# Designing a minibinder against a DUF2344 protein

The surface covered by this binder spanned two helices and their neighboring loops, with arginines on one side, acidic residues on the other and a hydrophobic patch between them. It belonged to a DUF2344 domain-containing protein from the Cyanobacteriota/Melainabacteria group.

Target sequence: MEQNYHVIKIKYSKGDEIKYISHLDLIRALERAIRRAGLPIAYSQGFNPRMLISYKTRALKVGETSDECEAEIKLLENIPLQEIKNIMNTVLPKGMEIAATDMLSC

The starting minibinder, 73 residues long: PSEEAEREIREIAARGFEEKLDELLELTEDQAKIVLSFAVHRAMWRVGVEIDEELVEKLAEELMRRLRERRAQ

Predicted complex (target, then binder):
């Protein structure tokens, strides 16, 4: 069966509470939240599978905040956009929030 | 849903619970309730049945009781 992904754009924030974490720690926090939420994220093939996520905005510096961080995630199941936002915001640490979700492709 | 569909939903949700137990143990009780309800919704979507919120509540509570038992061990 051909593997088709549901590509979801997420807009998220790095707030004052976590402004001093590194970019690497910010994306690790996002990826940990995806695991804790139980979202059906797709993984790359190969020896070291990685979550299929494309980070679309520049790396923020330590001390920098933004409301306009964007990533695209590939899910294996069709999940209502509001439910993706809600479950992520349940498990994200204080200082991070999903502001919007959009379907880019099925 | 039919009795067979409910059995399938329960089995899917229980398998997902065991696969994610380590993550579930890190959540607060309130977070875990929401995550487990979401897991039951996903099981229903996979089986292809219309969401039945009474069944979601029933199955999510069964999984919450199991989580509390595992936290006590």
């Amino acid at each position: 069966m051909e593997q088709n992904y549901h590509v979801i754009k997420i807009k998220y924030s790095k707030g004052d509470e976590i402004k001093y974490i590194s970019h690497l720690d910010l994306i690790r926090a996002l990826e940990r939240a995806i695991r804790r939420a139980g979202l059906p994220i797709a993984y790359s093939q190969g020896f070291n599978p990685r979550m299929l996520i494309s980070y679309k905005t520049r790396a923020l510096k330590v001390g920098e905040t933004s409301d306009e961080c964007e990533a695209e995630i590939k899910l294996l199941e069709n999940i209502p956009l509001q439910e993706i936002k809600n479950i992520m915001n349940t498990v994200l640490p204080k200082g991070m929030e999903i502001a919007a979700t959009d379907m880019l492709s099925c | 849903p039919s009795e067979e569909a409910e059995r399938e939903i329960r089995e899917i949700a229980a398998r997902g619970f065991e696969e994610k137990l380590d993550e579930l143990l890190e959540l607060t009780e309130d977070q875990a309730k929401i995550v487990l309800s979401f897991a039951v919704h996903r099981a229903m979507w996979r089986v292809g049945v219309e969401i039945d919120e009474e069944l979601v509540e029933k199955l999510a509570e069964e999984l919450m009781r199991r989580l509390r038992e595992r936290r006590a061990q």

Every structure and binding effect described here was computed, and none was measured.

In the starting model, the binder's second helix supplied most of the interface through Q31, I34, V35, F38, R42 and W45. From its first helix, E26 paired with the target's R32, and from the connecting loop, L27 rested on the target's R36. In each round, a script mutated the best design so far, called the parent sequence, and the variant was compared with that parent.

Round 1. The mutation was Q to E at position 31, in the second helix, where glutamine lay against the target's T90 and hydrogen bonded to its backbone. The change seemed to hurt predicted binding badly and was dropped. The variant could not be placed reliably on the target. Glutamate has nearly the same shape as glutamine, but its side chain cannot donate a hydrogen bond, which may explain the loss.

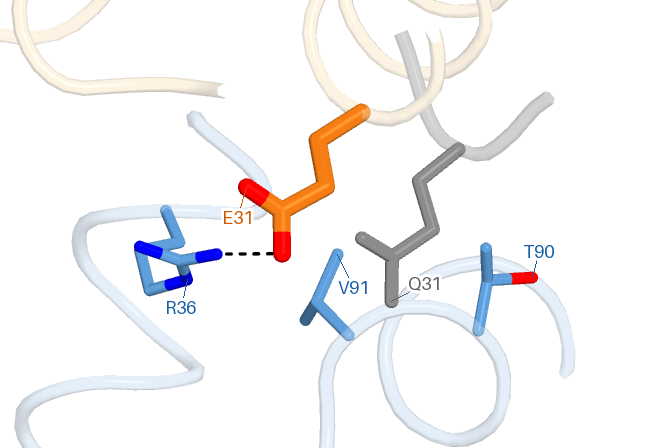
Q to E at binder position 31, with the old side chain in gray, the new one in orange and target residues R36, T90 and V91 in blue. Only one of the repeated predictions is pictured each time, with dashes for its possible hydrogen bonds; the description keeps to bonds found in a majority of the models.

Round 2. E became D at position 23, in the first helix, where glutamate only grazed the target's R35. The variant showed reduced predicted binding, so the parent sequence stayed. No trustworthy model of the complex emerged, and such a marginal original contact did little to explain why.

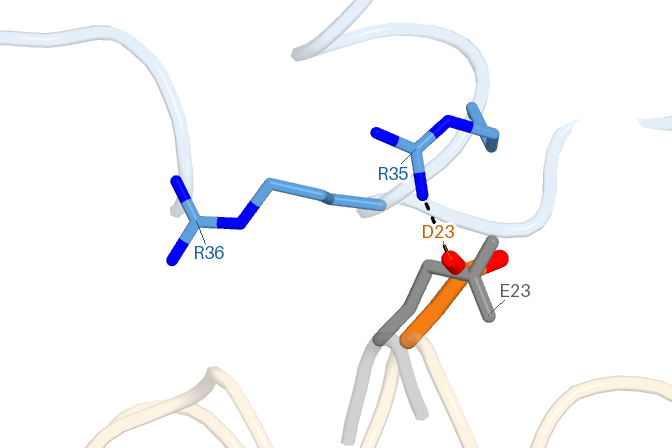
E to D at binder position 23, with target residues R35 and R36.

Round 3. L to K at position 27 replaced the loop leucine that leaned on the target's R36. Predicted affinity fell sharply relative to the parent, and the mutation was discarded. The binding position became uncertain, plausibly because lysine brought a positive charge up to the target's arginines.

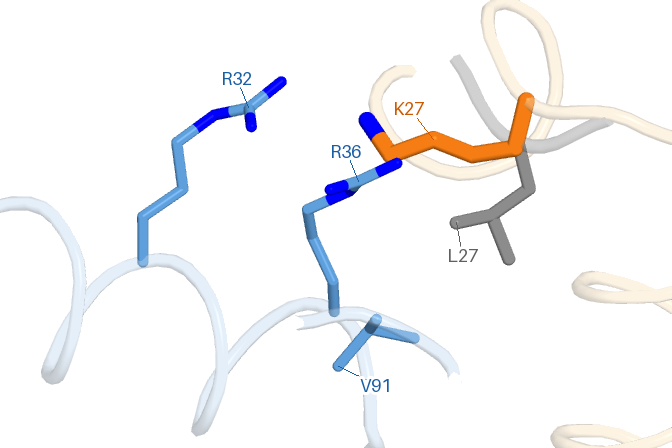
L to K at binder position 27, overlaid on the parent's pose, with target residues R32, R36 and V91.

Round 4. Two mutations came together, E to Q at position 26 and R to N at position 42. The glutamate had formed a salt bridge with the target's R32. The arginine, in the second helix, had paired with the target's E77, touched P40 and I79, and hydrogen bonded to the backbone of G38. The pair was predicted to underperform the parent by a wide margin and was rejected. No dependable pose was found. Removing two salt bridges was a likely cause, though neither mutation could be blamed individually.

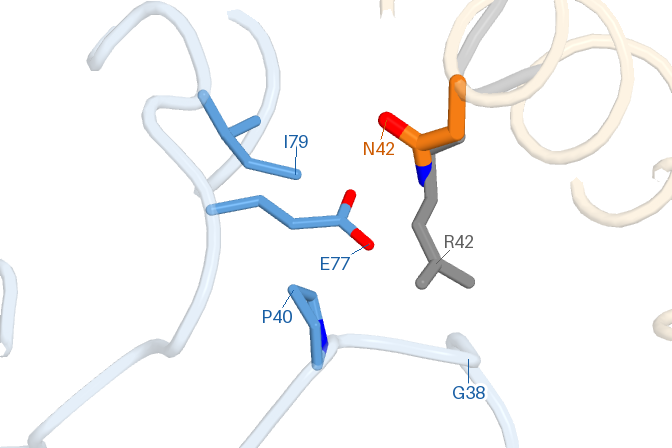
R to N at binder position 42, overlaid on the parent's pose, with target residues G38, P40, E77 and I79.

Round 5. K to W at position 20 altered a first-helix lysine that just brushed the target's R35. The change seemed to hurt modelled binding and was not kept. The variant's placement was unreliable. A bulky ring may have suited this charged edge poorly, but the contacts gave no clear reason.

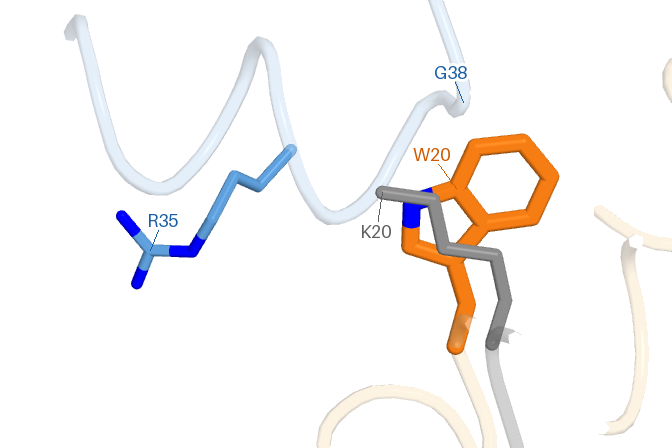
K to W at binder position 20, with target residues R35 and G38.

Round 6. I became K at position 34, where the second helix sat against the target's T90. The variant showed greatly improved predicted binding and became the parent sequence. Lysine kept the T90 contact, and the binder's V35 gained one with the target's A37. Lysine can pack with its carbon chain while leaving its charged tip in water, which perhaps suited a partly exposed spot beside threonine. These modest contact changes did not fully explain the size of the gain.

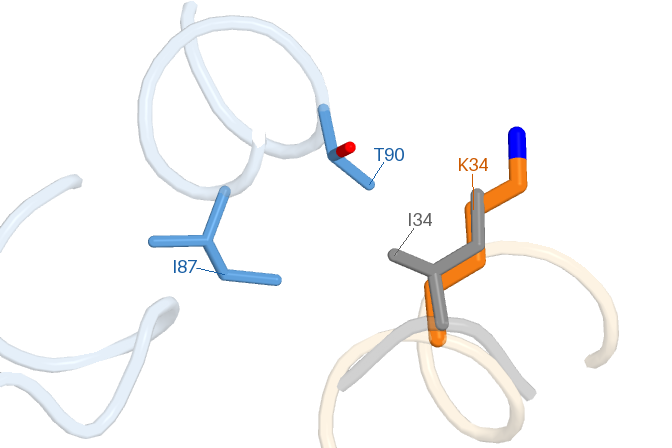
I to K at binder position 34, with target residues I87 and T90.

Round 7. Next came Q to F at position 31. In the new parent, this glutamine hydrogen bonded to the target's R36 as well as making its T90 contacts. Computed affinity decreased steeply, and glutamine was retained. The variant had no convincing pose. A phenylalanine side chain cannot donate a hydrogen bond either, which supported the idea that this site needed the amide.

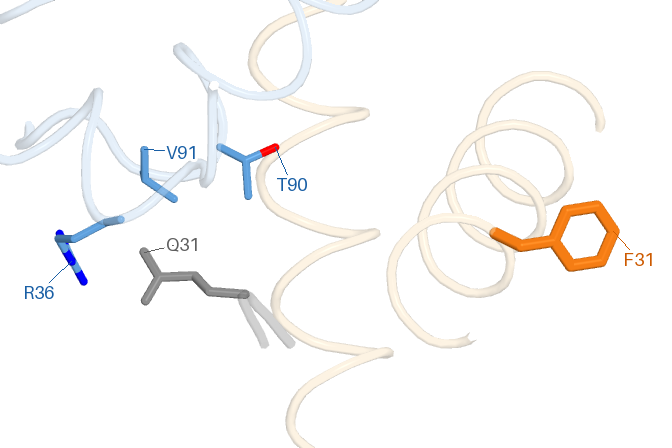
Q to F at binder position 31, overlaid on the parent's pose, with target residues R36, T90 and V91.

Round 8. K to V at position 34 was combined with R to Y at position 42. The lysine had touched the target's T90, while the arginine had engaged its G38, P40, E77 and I79. In the predictions, the combination fell far short of the parent and was set aside. The complex could not be modelled with confidence. Giving up the lysine, losing the salt bridge to E77, or both could have been responsible.

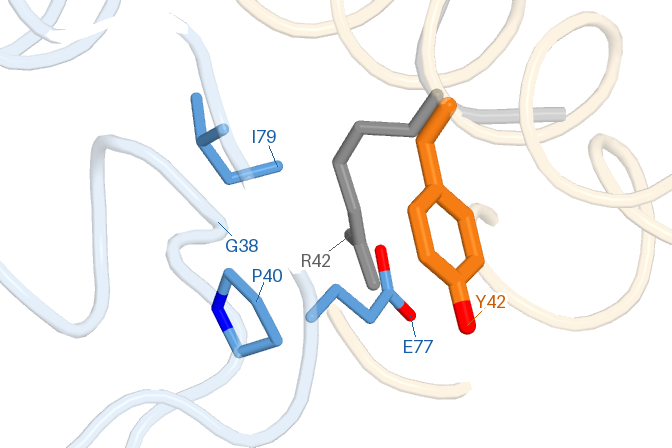
R to Y at binder position 42, overlaid on the parent's pose, with target residues G38, P40, E77 and I79.

Round 9. R to K at position 46 exchanged one positive residue for another in the second helix. The arginine had lain against the target's E77 without forming a salt bridge. The change seemed to help predicted binding a great deal and was carried forward. Lysine did form the salt bridge, probably because its shorter side chain placed the charge better.

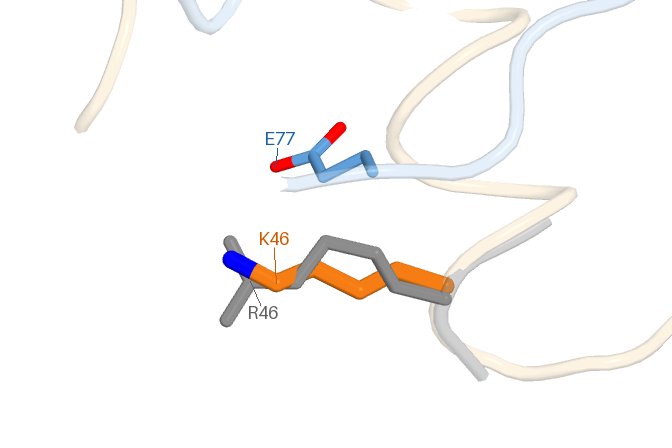
R to K at binder position 46, with target residue E77.

Round 10. E to D at position 23 returned, alongside W to R at position 45. The glutamate had scarcely reached the target's R35, and the second-helix tryptophan had covered the target's I79, P80 and E83. The variant showed improved predicted binding, and both mutations entered the parent sequence. Binder D23 now lay against target R35 in a salt bridge, while binder R45 kept the P80 contact and paired with E83. The binder's V35 also picked up the target's I87. Better charge matching at both ends was the likely benefit. Aspartate alone had fared worse in round 2, but in a different parent, so the credit could not be divided.

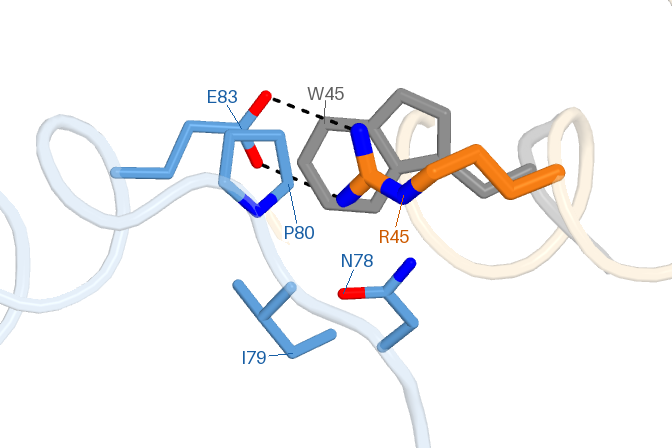
W to R at binder position 45, with target residues N78, I79, P80 and E83.

Round 11. G to E at position 16 accompanied K to I at position 34. The glycine, in the first helix, had made no consistent target contact, and the lysine had rested on the target's T90. Predicted affinity dropped far below that of the parent, which was kept. The binder adopted a different pose, with its I34 against the target's E17, I18 and K94, while position 16 still lacked a steady partner. The restored isoleucine may have favored another hydrophobic patch, though an effect of the glutamate could not be excluded.

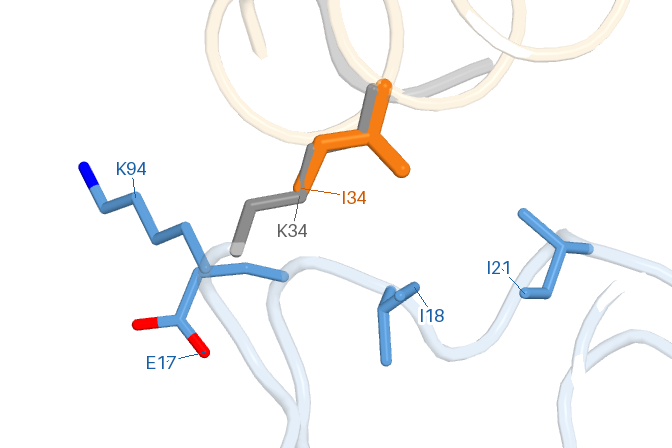
K to I at binder position 34, with the parent overlaid on the variant's pose, beside target residues E17, I18, I21 and K94.

Round 12. R to W at position 45 and K to R at position 46 restored two starting residues. The outgoing arginine had touched the target's P80 and paired with E83, and the lysine had paired with the target's E77. The variant was predicted to underperform the parent and was dropped. Tryptophan again covered I79, P80 and E83, the new arginine hardly reached E77, and the binder's V35 lost the target's I87. Both salt bridges were gone, suggesting that this acidic edge rewarded well-placed charges more than broad packing.

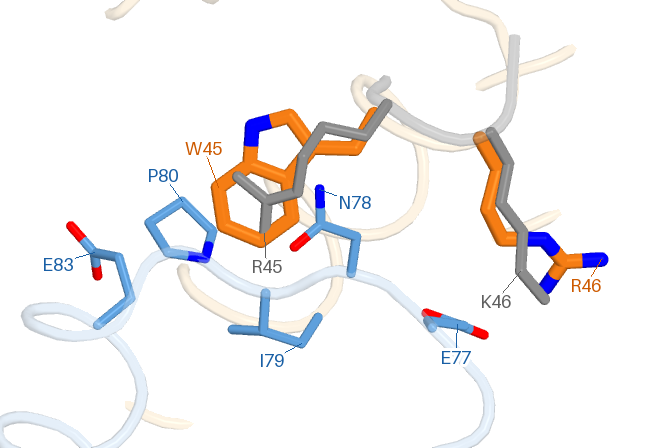
R to W at binder position 45 and K to R at position 46, with target residues E77, N78, I79, P80 and E83.

Round 13. The mutations were Q to Y at position 31 and F to Y at position 38. The glutamine had bonded to the backbone of the target's T90, and the second-helix phenylalanine had nestled among the target's L39, I79 and I87. Together, the changes seemed to hurt predicted binding severely, and neither was kept. No reliable pose emerged. Losing the amide and pushing a hydroxyl into a hydrophobic patch were both plausible causes.

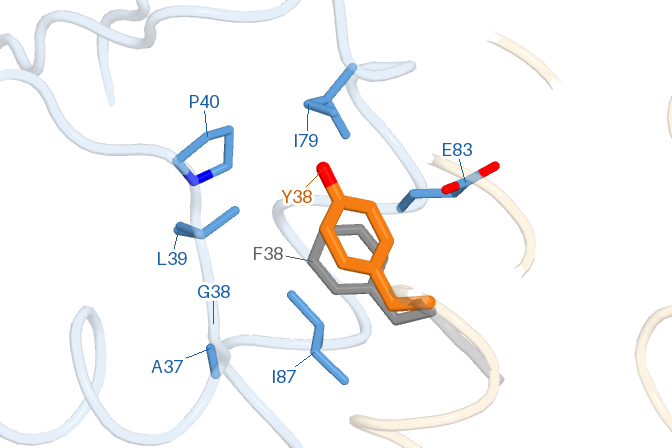
F to Y at binder position 38, overlaid on the parent's pose, with target residues A37, G38, L39, P40, I79, E83 and I87.

Round 14. L to K at position 27 was tried on the current parent, whose leucine still lay on the target's R36. The variant showed greatly reduced predicted binding and was rejected. The binder settled into another pose, where the lysine touched the target's L76 and hydrogen bonded to its backbone. As in round 3, repulsion from the target's arginines was a reasonable explanation.

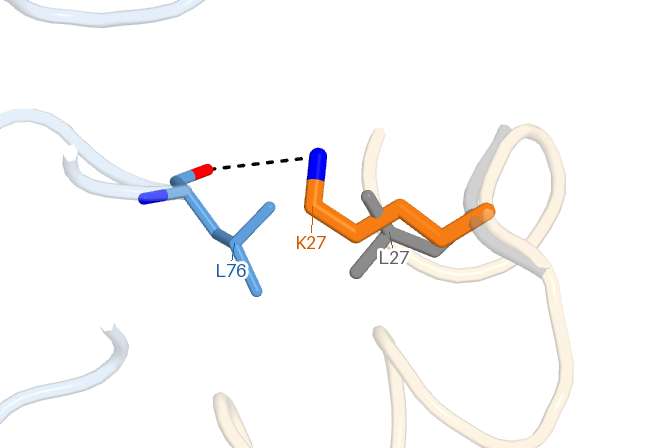
L to K at binder position 27, with the parent overlaid on the variant's pose, beside target residue L76.

Round 15. F to N at position 38 replaced the ring that contacted the target's L39, I79 and I87. Modelled affinity decreased sharply, so phenylalanine stayed. Asparagine instead touched and hydrogen bonded to the target's E83. That polar contact was apparently a poor exchange for covering the hydrophobic patch.

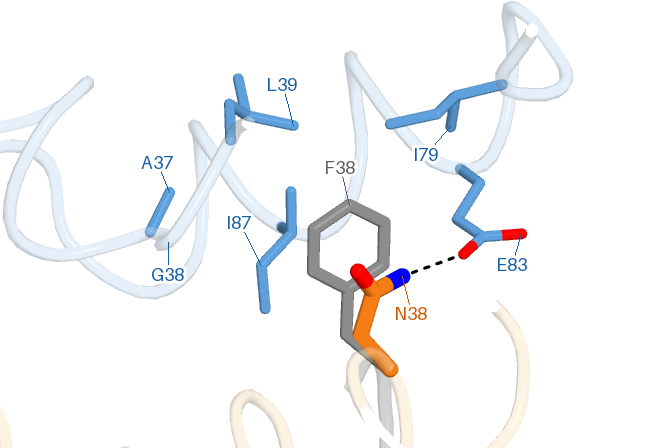
F to N at binder position 38, with target residues A37, G38, L39, I79, E83 and I87.

Round 16. L to I at position 27 swapped the leucine beside the target's R36 for its isomer. The variant roughly matched the parent in the predictions and did not replace it. Isoleucine preserved the contact, and the binder's E26 gained a salt bridge with R36. Meanwhile, packing was lost between binder V35 and target I87, and between binder K46 and target E77. The gains and losses may have cancelled.

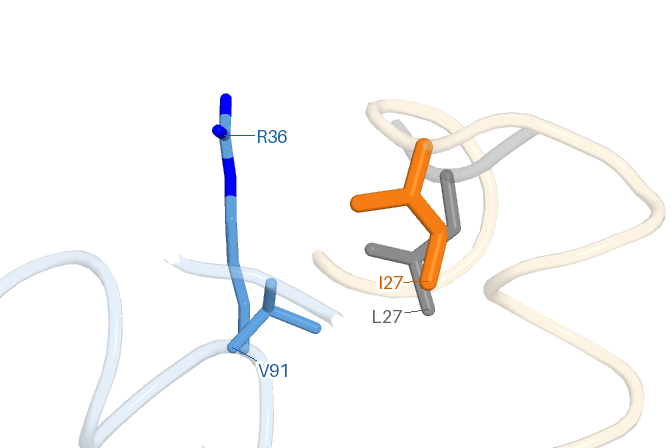
L to I at binder position 27, with target residues R36 and V91.

Round 17. The same leucine, lying on the target's R36, underwent L to W at position 27. The change seemed to hurt predicted binding and was discarded. Tryptophan reached the target's V91 as well as R36. The binder's D23 and E26 formed salt bridges with R36, and its K20 bonded to that arginine's backbone. However, the binder's D23, V35 and K46 lost their packing against the target's R35, A37 and E77, respectively. The large ring probably added local contacts at the expense of the wider fit.

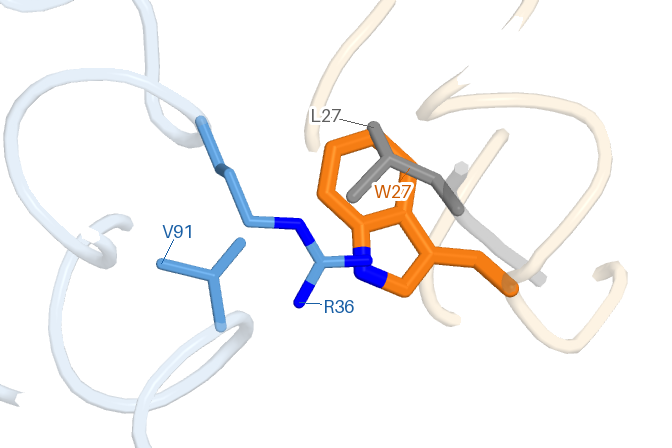
L to W at binder position 27, with target residues R36 and V91.

Round 18. E to Q at position 26 came with F to D at position 38. The glutamate had paired with the target's R32 and R35, and the phenylalanine had covered the target's L39, I79 and I87. The variant showed much weaker predicted binding, and the parent stood. Glutamine made only a hydrogen bond to R32, while aspartate put a negative charge near the target's E83. Binder K20 gained a contact with target G38, but binder R42 lost its packing on target P40 and its salt bridge to E77. Given round 15, losing the ring probably mattered, although the two mutations were not separated.

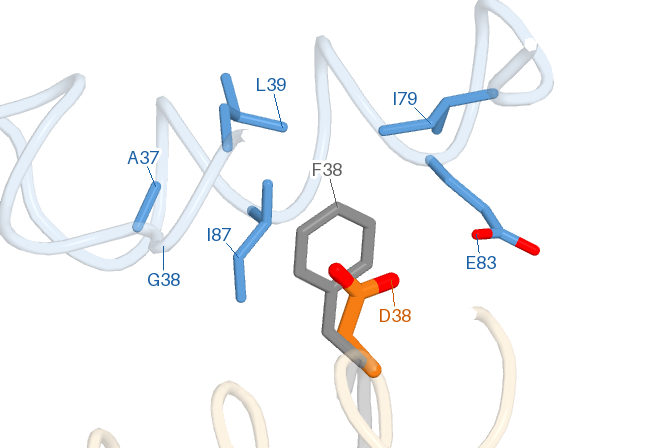
F to D at binder position 38, with target residues A37, G38, L39, I79, E83 and I87.

The best design overall came from round 10 and was predicted to bind far better than the start. It carried E to D at position 23, I to K at position 34, W to R at position 45 and R to K at position 46.

Final sequence: PSEEAEREIREIAARGFEEKLDDLLELTEDQAKKVLSFAVHRAMRKVGVEIDEELVEKLAEELMRRLRERRAQ

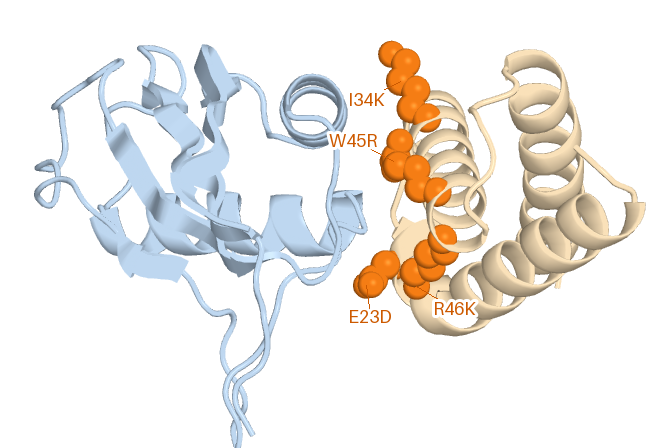
The whole final complex, with the target in pale blue, the binder in pale orange and the side chains that differ from the start as orange spheres.

At the center of the interface, the predictions favored hydrophobic side chains: phenylalanine at binder position 38 against the target's L39, I79 and I87, supported by valine at position 35 against its A37 and I87. Beside the target's T90, they preferred glutamine at position 31, which bonded to the backbone, and lysine over isoleucine at position 34. At position 27, a medium-sized aliphatic residue, leucine or isoleucine, suited the target's R36.

At the edges, the predictions favored complementary charges. The binder's D23 and E26 faced the target's R35, with E26 also reaching R32, although D23 was favored only in the company of other mutations. The binder's R42 and K46 paired with the target's E77, and its R45 with the target's E83. Geometry appeared to matter as well as charge, since lysine did far better than arginine at position 46.

The predictions argued against a small polar or acidic residue at position 38, a positive charge or bulky ring at position 27, an acidic or aromatic residue at position 31, and tryptophan at position 20. Variants that replaced the binder's E26 or R42 also fared badly, though each carried two mutations. Overall, the models favored a binder that kept the hydrophobic patch covered and met each charged edge with an opposite charge of suitable reach.